The target is a heat-shock protein from Burkholderiales.

Target sequence, possibly a single domain: MLKGDGNGGNASCEDAEWDLSHLDAFTFKRDVGFEVNVLVIFSSHCFTHSFRWDTRQRSEIPAEEIYHDGREERVLDKVRYELSCRLLKSILLTLDQRRIVVANESSRNFMTVEVKNEDSSELNYAAFFDAKKDQNRRRRLILRVQSAYCLANGLTKRQK

Starting nanobody, numbered sequentially along the chain: EVQLVESGGGLVQPGGSLRLSCAASGSTSFTNAMAWYRQAPGKGRELVAGIFDGGRLGYADSVKGRFTISRDNAKNTLYLQMNSLRPEDTAVYYCAFQIYSLRLNEPVDYWGQGTLVTVSS

The predicted pose of the binder on its target:
């Protein structure tokens, strides 16, 4: 079980317990001519990967790396987790200031931010989400973050 | 939708080399991961090599130093260079792409039809 410790920028990701409080659902407000509440919900894909994409056999993966998201089991991903701690909430809070790329035929939305590693290399971190009007609450949008990760080589296309 | 077509399999002597190709078509701009799997007769499908987030490479211990995974972005093609082949590398090799899914409960894996590699004298 992972514990919360507050803002994602401060979480330690190297211990056996992973703080996920930075990924708790949260709301923020925007004024677009009138006030709108935006509810943000995160998928477990923001900090995990599938067993199918791990080079270890299922039996070799320690139980403390296995995360159950209520529908499936996945493997905790230290790199995704650390990036989510540092970047993900702030990207979403500044969404109105960012350029959103609509995926081609699948009509998916995403944004990217370039992040320098400790060795000064650049990363292209992308958050993939959809937004829909909350059918049960007036003036509320639900922003579902489907995943977030650095783009694989050869997929990078900067929006400007 | 992603379609994957593998090629490059065949019969090769121990110590030989082959290069597998997987041409991808469809919506691959936001690929989360891409990989080669193999399945030997009577065994389960196992991950051989992958390209993961940020271009991180991973290899099964049994192929480290002998196999190299790569991708040609212009051709949208995934490769597996297999050197120093051994009889135990005999298997059907499958490419797989995982692209971003907008729905939390959707399977994200796409598979090719497979290409047979036989390593024998």
């Amino acid at each position: 079980m992972l514990k919360g410790d507050g803002n994602g920028g401060n979480a330690s990701c190297e211990d056996a317990e992973w703080d996920l409080s930075h990924l708790d659902a949260f709301t923020f407000k925007r004024d677009v001519g009138f006030e709108v509440n935006v509810l943000v919900i995160f998928s477990s894909h923001c900090f995990t990967h599938s067993f199918r994409w791990d080079t270890r056999q299922r039996s070799e993966i320690p139980a403390e790396e296995i995360y159950h998201d209520g529908r499936e089991e996945r493997v905790l991903d230290k790199v995704r987790y650390e990036l989510s701690c540092r970047l993900l909430k702030s990207i979403l809070l500044t969404l109105d200031q960012r350029r959103i790329v609509v995926a081609n035929e699948s009509s998916r939305n995403f944004m990217t931010v370039e992040v320098k590693n400790e060795d000064s290399s650049e990363l292209n971190y992308a958050a993939f989400f959809d937004a829909k009007k909350d059918q049960n609450r007036r003036r509320r949008l639900i922003l579902r973050v489907q995943s977030a990760y650095c783009l694989a080589n050869g997929l990078t296309k900067r929006q400007k | 939708e992603v379609q994957l077509v593998e090629s490059g399999g065949g019969l090769v002597q121990p110590g030989g080399s082959l290069r597998l190709s997987c041409a991808a078509s469809g919506s691959t701009s936001f690929t989360n991961a891409m990989a080669w799997y193999r399945q030997a007769p009577g065994k389960g499908r196992e991950l051989v090599a992958g390209i993961f987030d940020g271009g991180r490479l991973g290899y099964a211990d049994s192929v480290k130093g002998r196999f190299t995974i790569s991708r040609d972005n212009a051709k949208n093609t995934l490769y597996l260079q297999m050197n120093s082949l051994r009889p135990e590398d005999t298997a059907v090799y499958y490419c797989a792409f995982q692209i971003y899914s907008l729905r939390l409960n959707e399977p994200v894996d796409y598979w090719g039809q497979g290409t047979l590699v036989t390593v024998s004298s």

All structures here are computer models, and every effect on binding is predicted from them rather than measured.

What happens with valine in place of the binder's Thr31, in CDR1?

Prediction: Affinity falls sharply, and the model cannot place the binder with confidence. Thr31 only grazes the target's Tyr149 and Ala152. Valine has a similar shape without the hydroxyl, and such faint contacts do not explain the loss.

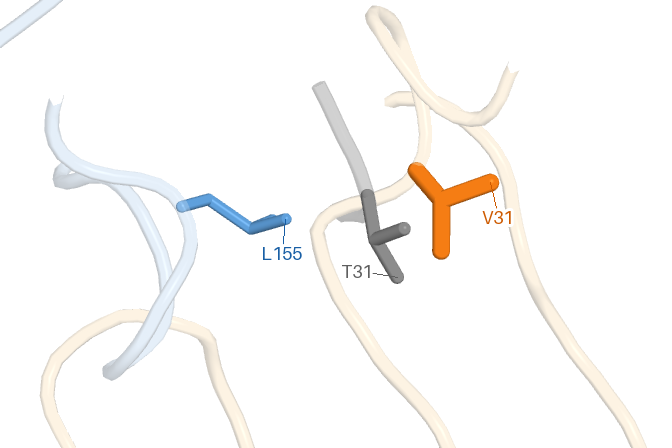
Valine (orange) in place of Thr31 (gray), overlaid on the earlier pose, with the target's Leu155 (blue). Only one of the repeated predictions is pictured each time, with dashes for its possible hydrogen bonds; the description keeps to bonds found in a majority of the models.

What about histidine in place of the binder's Tyr100, in CDR3?

Prediction: The edit is computed to be strongly unfavorable. Tyr100 rests against the target's Phe128, while the histidine design has no reliable pose. A smaller, more polar ring probably covers this aromatic surface less well.

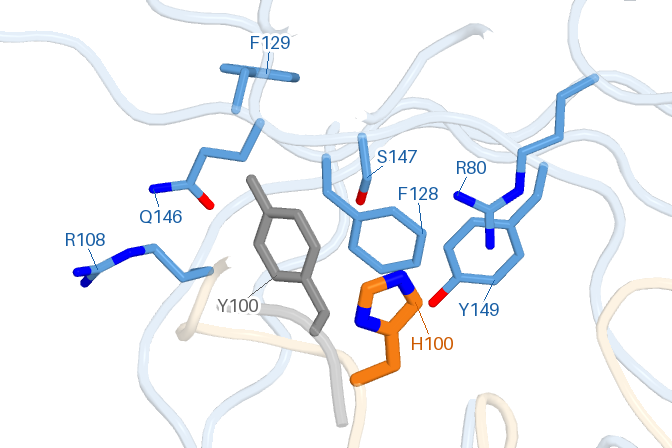
Histidine in place of Tyr100, near the target's Phe128, Gln146 and Ser147.

How does asparagine in place of the binder's Arg56, in CDR2, fare?

Prediction: It underperforms badly in silico, leaving the pose uncertain. Arg56 forms a salt bridge with the target's Asp77 and lies against Val79. Short, neutral asparagine lacks the reach and charge that may help hold the starting arrangement.

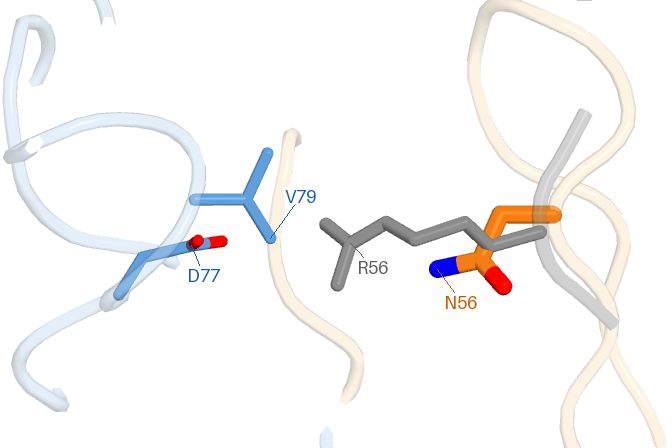
Asparagine in place of Arg56, overlaid on the earlier pose, with the target's Asp77 and Val79.

And threonine in place of the binder's Asp53, also in CDR2?

Prediction: The effect is strongly negative, with no dependable pose. Asp53 pairs with the target's Arg80 and touches Tyr149, but also sits near the similarly charged Asp77. Threonine removes both attraction and repulsion and adds a branch near the backbone, which may fit poorly here.

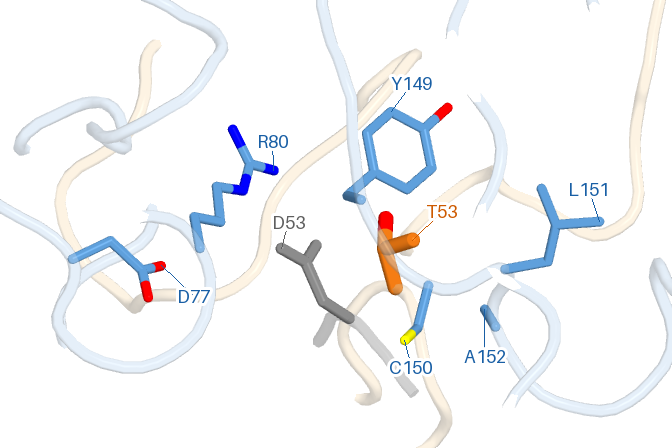
Threonine in place of Asp53, overlaid on the earlier pose, near the target's Asp77, Arg80 and Tyr149.

What does tryptophan in place of the binder's Tyr100 do?

Prediction: Affinity rises greatly, making this the best design so far. Tryptophan keeps the contact with the target's Phe128 and extends to Gln146 and Ser147, suggesting that these strands suit a broad ring.

The pose shifts too. The binder's Thr28 and Thr31 gain backbone hydrogen bonds with the target's Asn153 and Ala152, respectively. Its Phe30 trades the target's Ala103 and Phe110 for Met111, and its Gln98 loses a hydrogen bond to the target's Trp53.

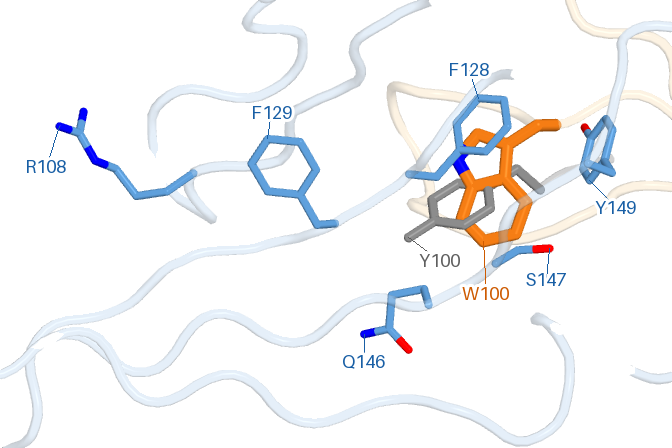
Tryptophan in place of Tyr100, with the target's Phe128, Gln146 and Ser147.

With Trp100 carried forward, what if the binder has valine in place of Thr31, serine in place of Asp53 and lysine in place of Arg56?

Prediction: Together they greatly destabilize the modelled complex, and no clear pose emerges. Beforehand, Thr31 bonds backbone to backbone with the target's Ala152, Asp53 pairs with Arg80, and Arg56 now only brushes Asp77 and Val79. The loss cannot be assigned to one edit.

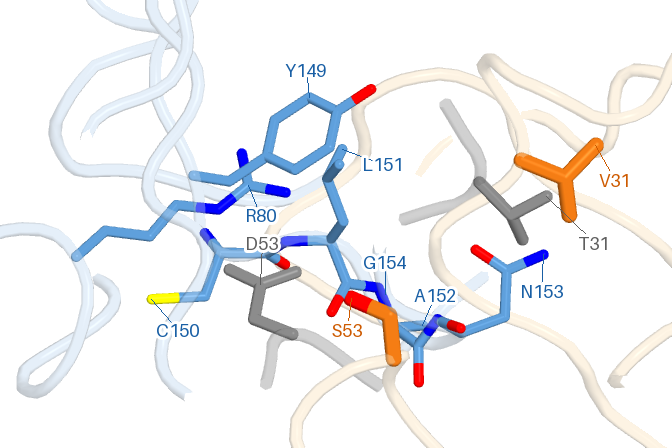
Serine in place of Asp53 and valine in place of Thr31, overlaid on the earlier pose, near the target's Arg80 and Ala152.

What about lysine in place of the binder's Arg56 alone?

Prediction: Affinity falls relative to the best design so far. Lysine keeps the charge, but arginine's faint contacts with the target's Asp77 and Val79 give way to nothing steady. The binder's Met34 and Asp53 also lose packing against the target's Asn153 and Arg80, while its Phe30 swaps Met111 for Phe110. The cost may lie in these rearrangements.

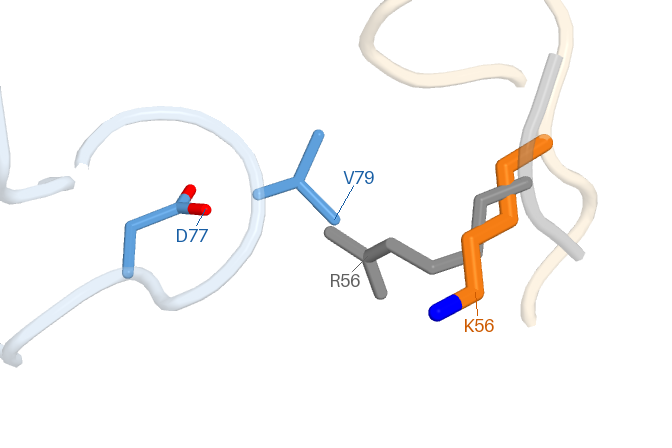
Lysine in place of Arg56, with the target's Asp77 and Val79.

How does the binder fare with aspartate in place of Ser29, threonine in place of Asp53 and alanine in place of Gly55?

Prediction: The design falls far behind in silico, without a trustworthy pose. The edits replace a hydrogen bond partner of the target's Thr156, the salt bridge partner of Arg80, and a glycine skimming Leu151 and Ala152. Threonine at 53 has already been costly alone, but the others may contribute.

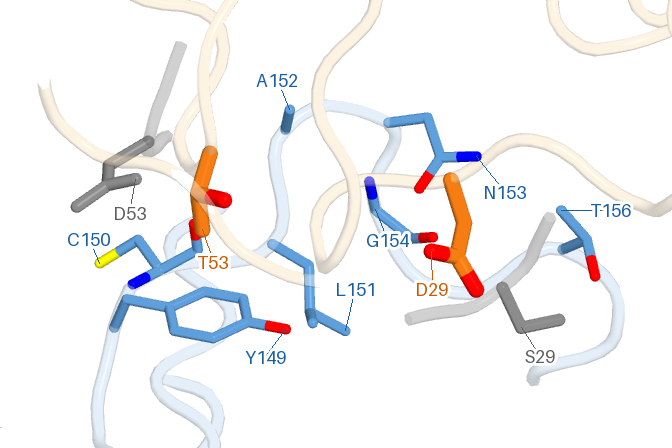
Threonine in place of Asp53 and aspartate in place of Ser29, overlaid on the earlier pose, near the target's Tyr149 and Thr156.

Suppose the binder has tyrosine in place of Asn32, tryptophan in place of Tyr59 and isoleucine in place of Leu102?

Prediction: The combination is computed to be highly unfavorable, and its placement is uncertain. Asn32 lies against the target's Tyr149, Tyr59 grazes Thr55, and Leu102 nestles against Ala103, Met111 and Phe128. Larger rings or altered branching could spoil the fit, but no edit is isolated.

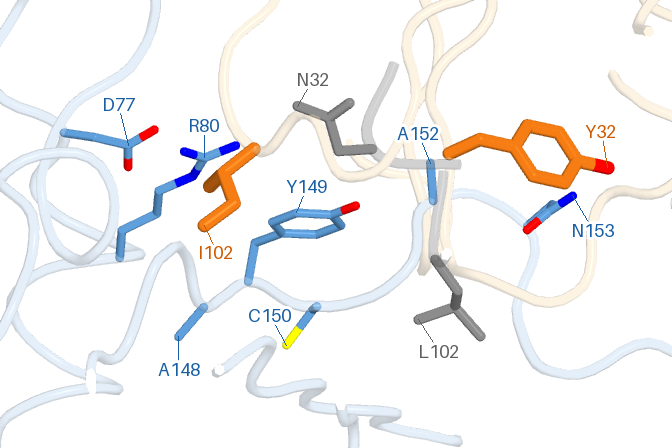
Isoleucine in place of Leu102 and tyrosine in place of Asn32, overlaid on the earlier pose, with the target's Arg80 and Tyr149.

What follows from arginine in place of the binder's Glu106, in CDR3?

Prediction: The effect is positive, and this becomes the best design so far. Neither side chain holds a steady target contact, so any benefit is probably indirect. The binder's Leu102 leaves the target's Phe128 and gains Val101 and Phe110, perhaps settling the loop better. Meanwhile its Asp109 loses the target's Trp53, and its Asp61 approaches the like charge of the target's Glu60.

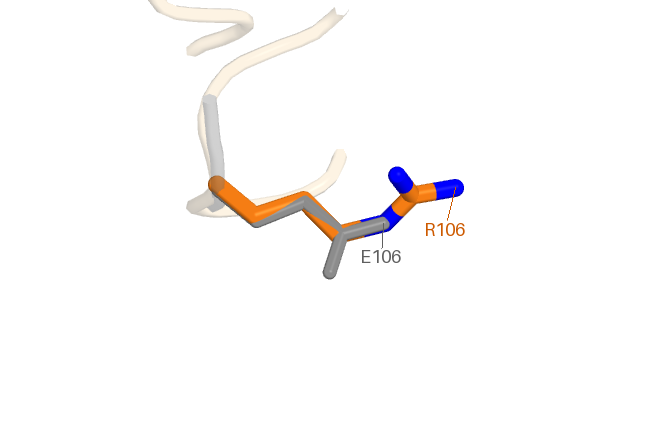
Arginine in place of Glu106, with no target residue near enough to draw.

Keeping Trp100 and Arg106, what if the binder has aspartate in place of Asn32, leucine in place of Gly54 and leucine in place of Asn105?

Prediction: Affinity drops steeply, and the model finds no convincing pose. Previously, Asn32 hydrogen bonds to the target's Arg80 and touches Tyr149, Gly54 bonds backbone to backbone with Cys150, and Asn105 touches Asn109 and hydrogen bonds to Asp130. Leucine's side chain cannot supply that last bond, though this is only one possible cause.

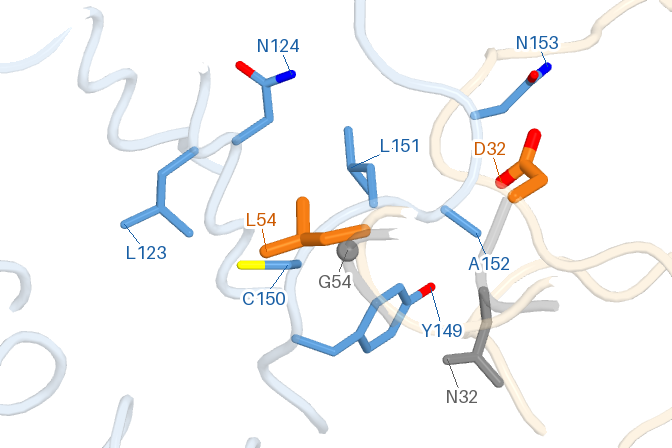
Leucine in place of Gly54 and aspartate in place of Asn32, overlaid on the earlier pose, near the target's Tyr149 and Cys150.

What about alanine in place of the binder's Thr28, in CDR1?

Prediction: Affinity is essentially unchanged, and the edit is not kept. Threonine by now only brushes the target's Asn153, while alanine hydrogen bonds to it through the backbone. The threonine side chain seems dispensable.

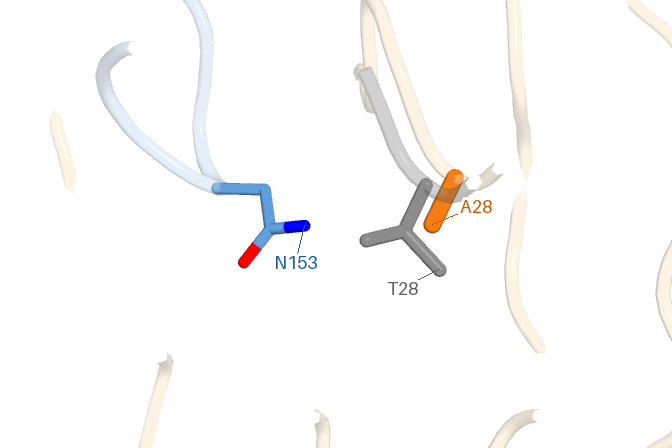
Alanine in place of Thr28, with the target's Asn153.

What does valine in place of the binder's Thr31 do in the current design?

Prediction: The effect is neutral, so threonine stays. Valine preserves the backbone bond with the target's Ala152 and adds contact with Asn153. The same edit is very costly in the starting design, so its effect appears to depend on the surrounding pose.

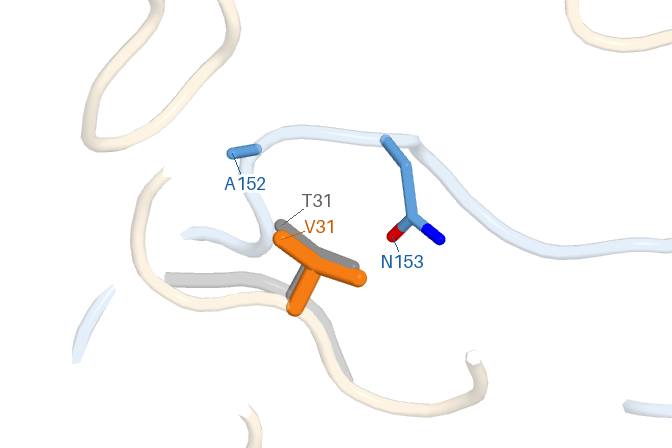
Valine in place of Thr31, with the target's Ala152 and Asn153.

And tyrosine in place of the binder's Gly54, in CDR2?

Prediction: It performs about equally in silico and is set aside. Tyrosine reaches the target's Val79, Leu123 and Cys150 and hydrogen bonds to Glu118, but glycine's backbone bond with Cys150 disappears. With small packing changes elsewhere, gains and losses may cancel.

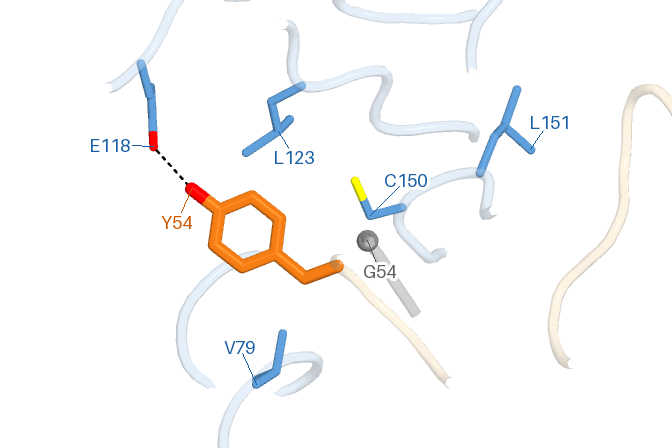
Tyrosine in place of Gly54, with the target's Val79, Glu118, Leu123 and Cys150.

What if the binder has serine in place of Asp53, lysine in place of Arg56 and glutamate in place of Arg103?

Prediction: These edits stabilize the modelled complex, giving a new best design so far. Serine gives up the salt bridge with the target's Arg80 but still packs against it, escapes the repulsion from Asp77, and hydrogen bonds to the backbone of Cys150. Lysine grazes Val79, where arginine has no steady contact, and glutamate retains the backbone bond to the target's Asn109.

Elsewhere, the binder's Asp109 regains the target's Trp53, while its Asn32 and Gly54 lose their bonds to Arg80 and Cys150. No edit can take sole credit, and the serine and lysine also appear together in an earlier losing design.

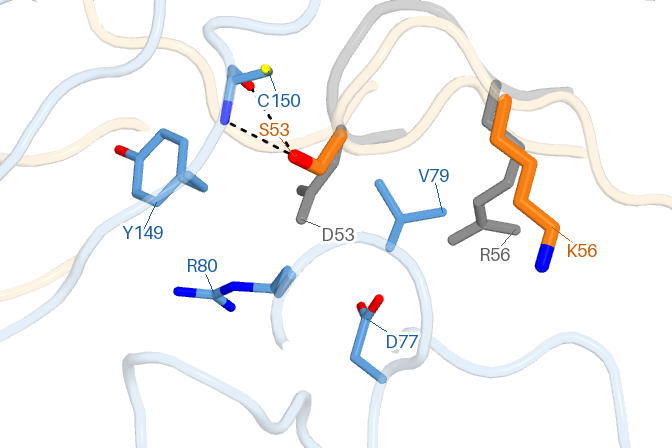
Serine in place of Asp53 and lysine in place of Arg56, near the target's Asp77, Val79, Arg80 and Cys150.

With those edits retained, what does arginine in place of the binder's Gly54 do?

Prediction: Affinity holds about level, and glycine stays. Glycine just touches the target's Cys150, whereas arginine lies along Val79, Leu83, Leu123 and Cys150 and forms a salt bridge with Glu118. Repulsion from the target's nearby Arg86 may offset these gains.

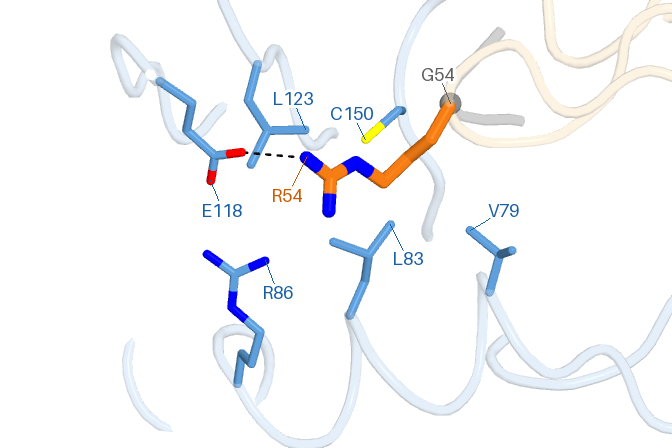
Arginine in place of Gly54, with the target's Val79, Leu83, Arg86, Glu118 and Leu123.

The best design overall carries Ser53, Lys56, Trp100, Glu103 and Arg106. It far outperforms the start in silico, with a confidently modelled interface.

Final sequence: EVQLVESGGGLVQPGGSLRLSCAASGSTSFTNAMAWYRQAPGKGRELVAGIFSGGKLGYADSVKGRFTISRDNAKNTLYLQMNSLRPEDTAVYYCAFQIWSLELNRPVDYWGQGTLVTVSS

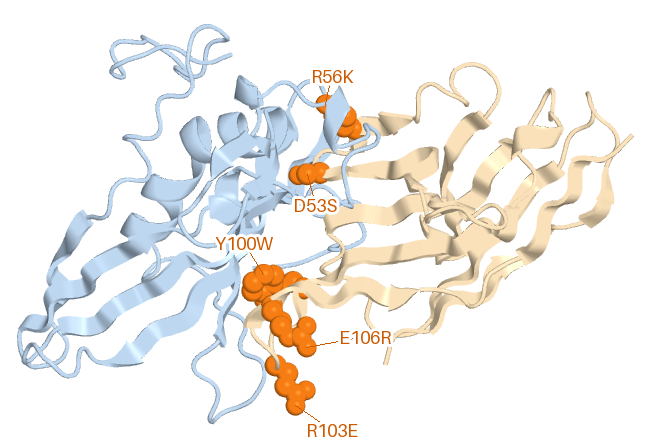
The final complex, with the target pale blue, the binder pale orange and side chains that differ from the start as orange spheres.

What does this target want from a binder? The predictions most clearly favor a broad aromatic side chain at binder position 100, covering the target's Phe128, Gln146 and Ser147. The binder's Phe30 and Leu102 add hydrophobic packing around the target's Met111, while its polar Asn105 bonds to Asp130. Backbone bonds from CDR1 hold the target's Tyr149, Ala152 and Asn153.

The target's Trp53 is enclosed by the binder's Ala33, Ala35, Leu47, Phe52 and Gln98, and the target's Arg52 pairs with the binder's Asp109, though none of these positions is varied. The predictions also favor arginine at binder position 106, and serine at 53 when accompanied by Lys56 and Glu103.

They argue against histidine at 100, threonine at 53, and asparagine or lysine at 56 as a lone edit. Tyrosine or arginine at 54 adds contacts without improving predicted affinity.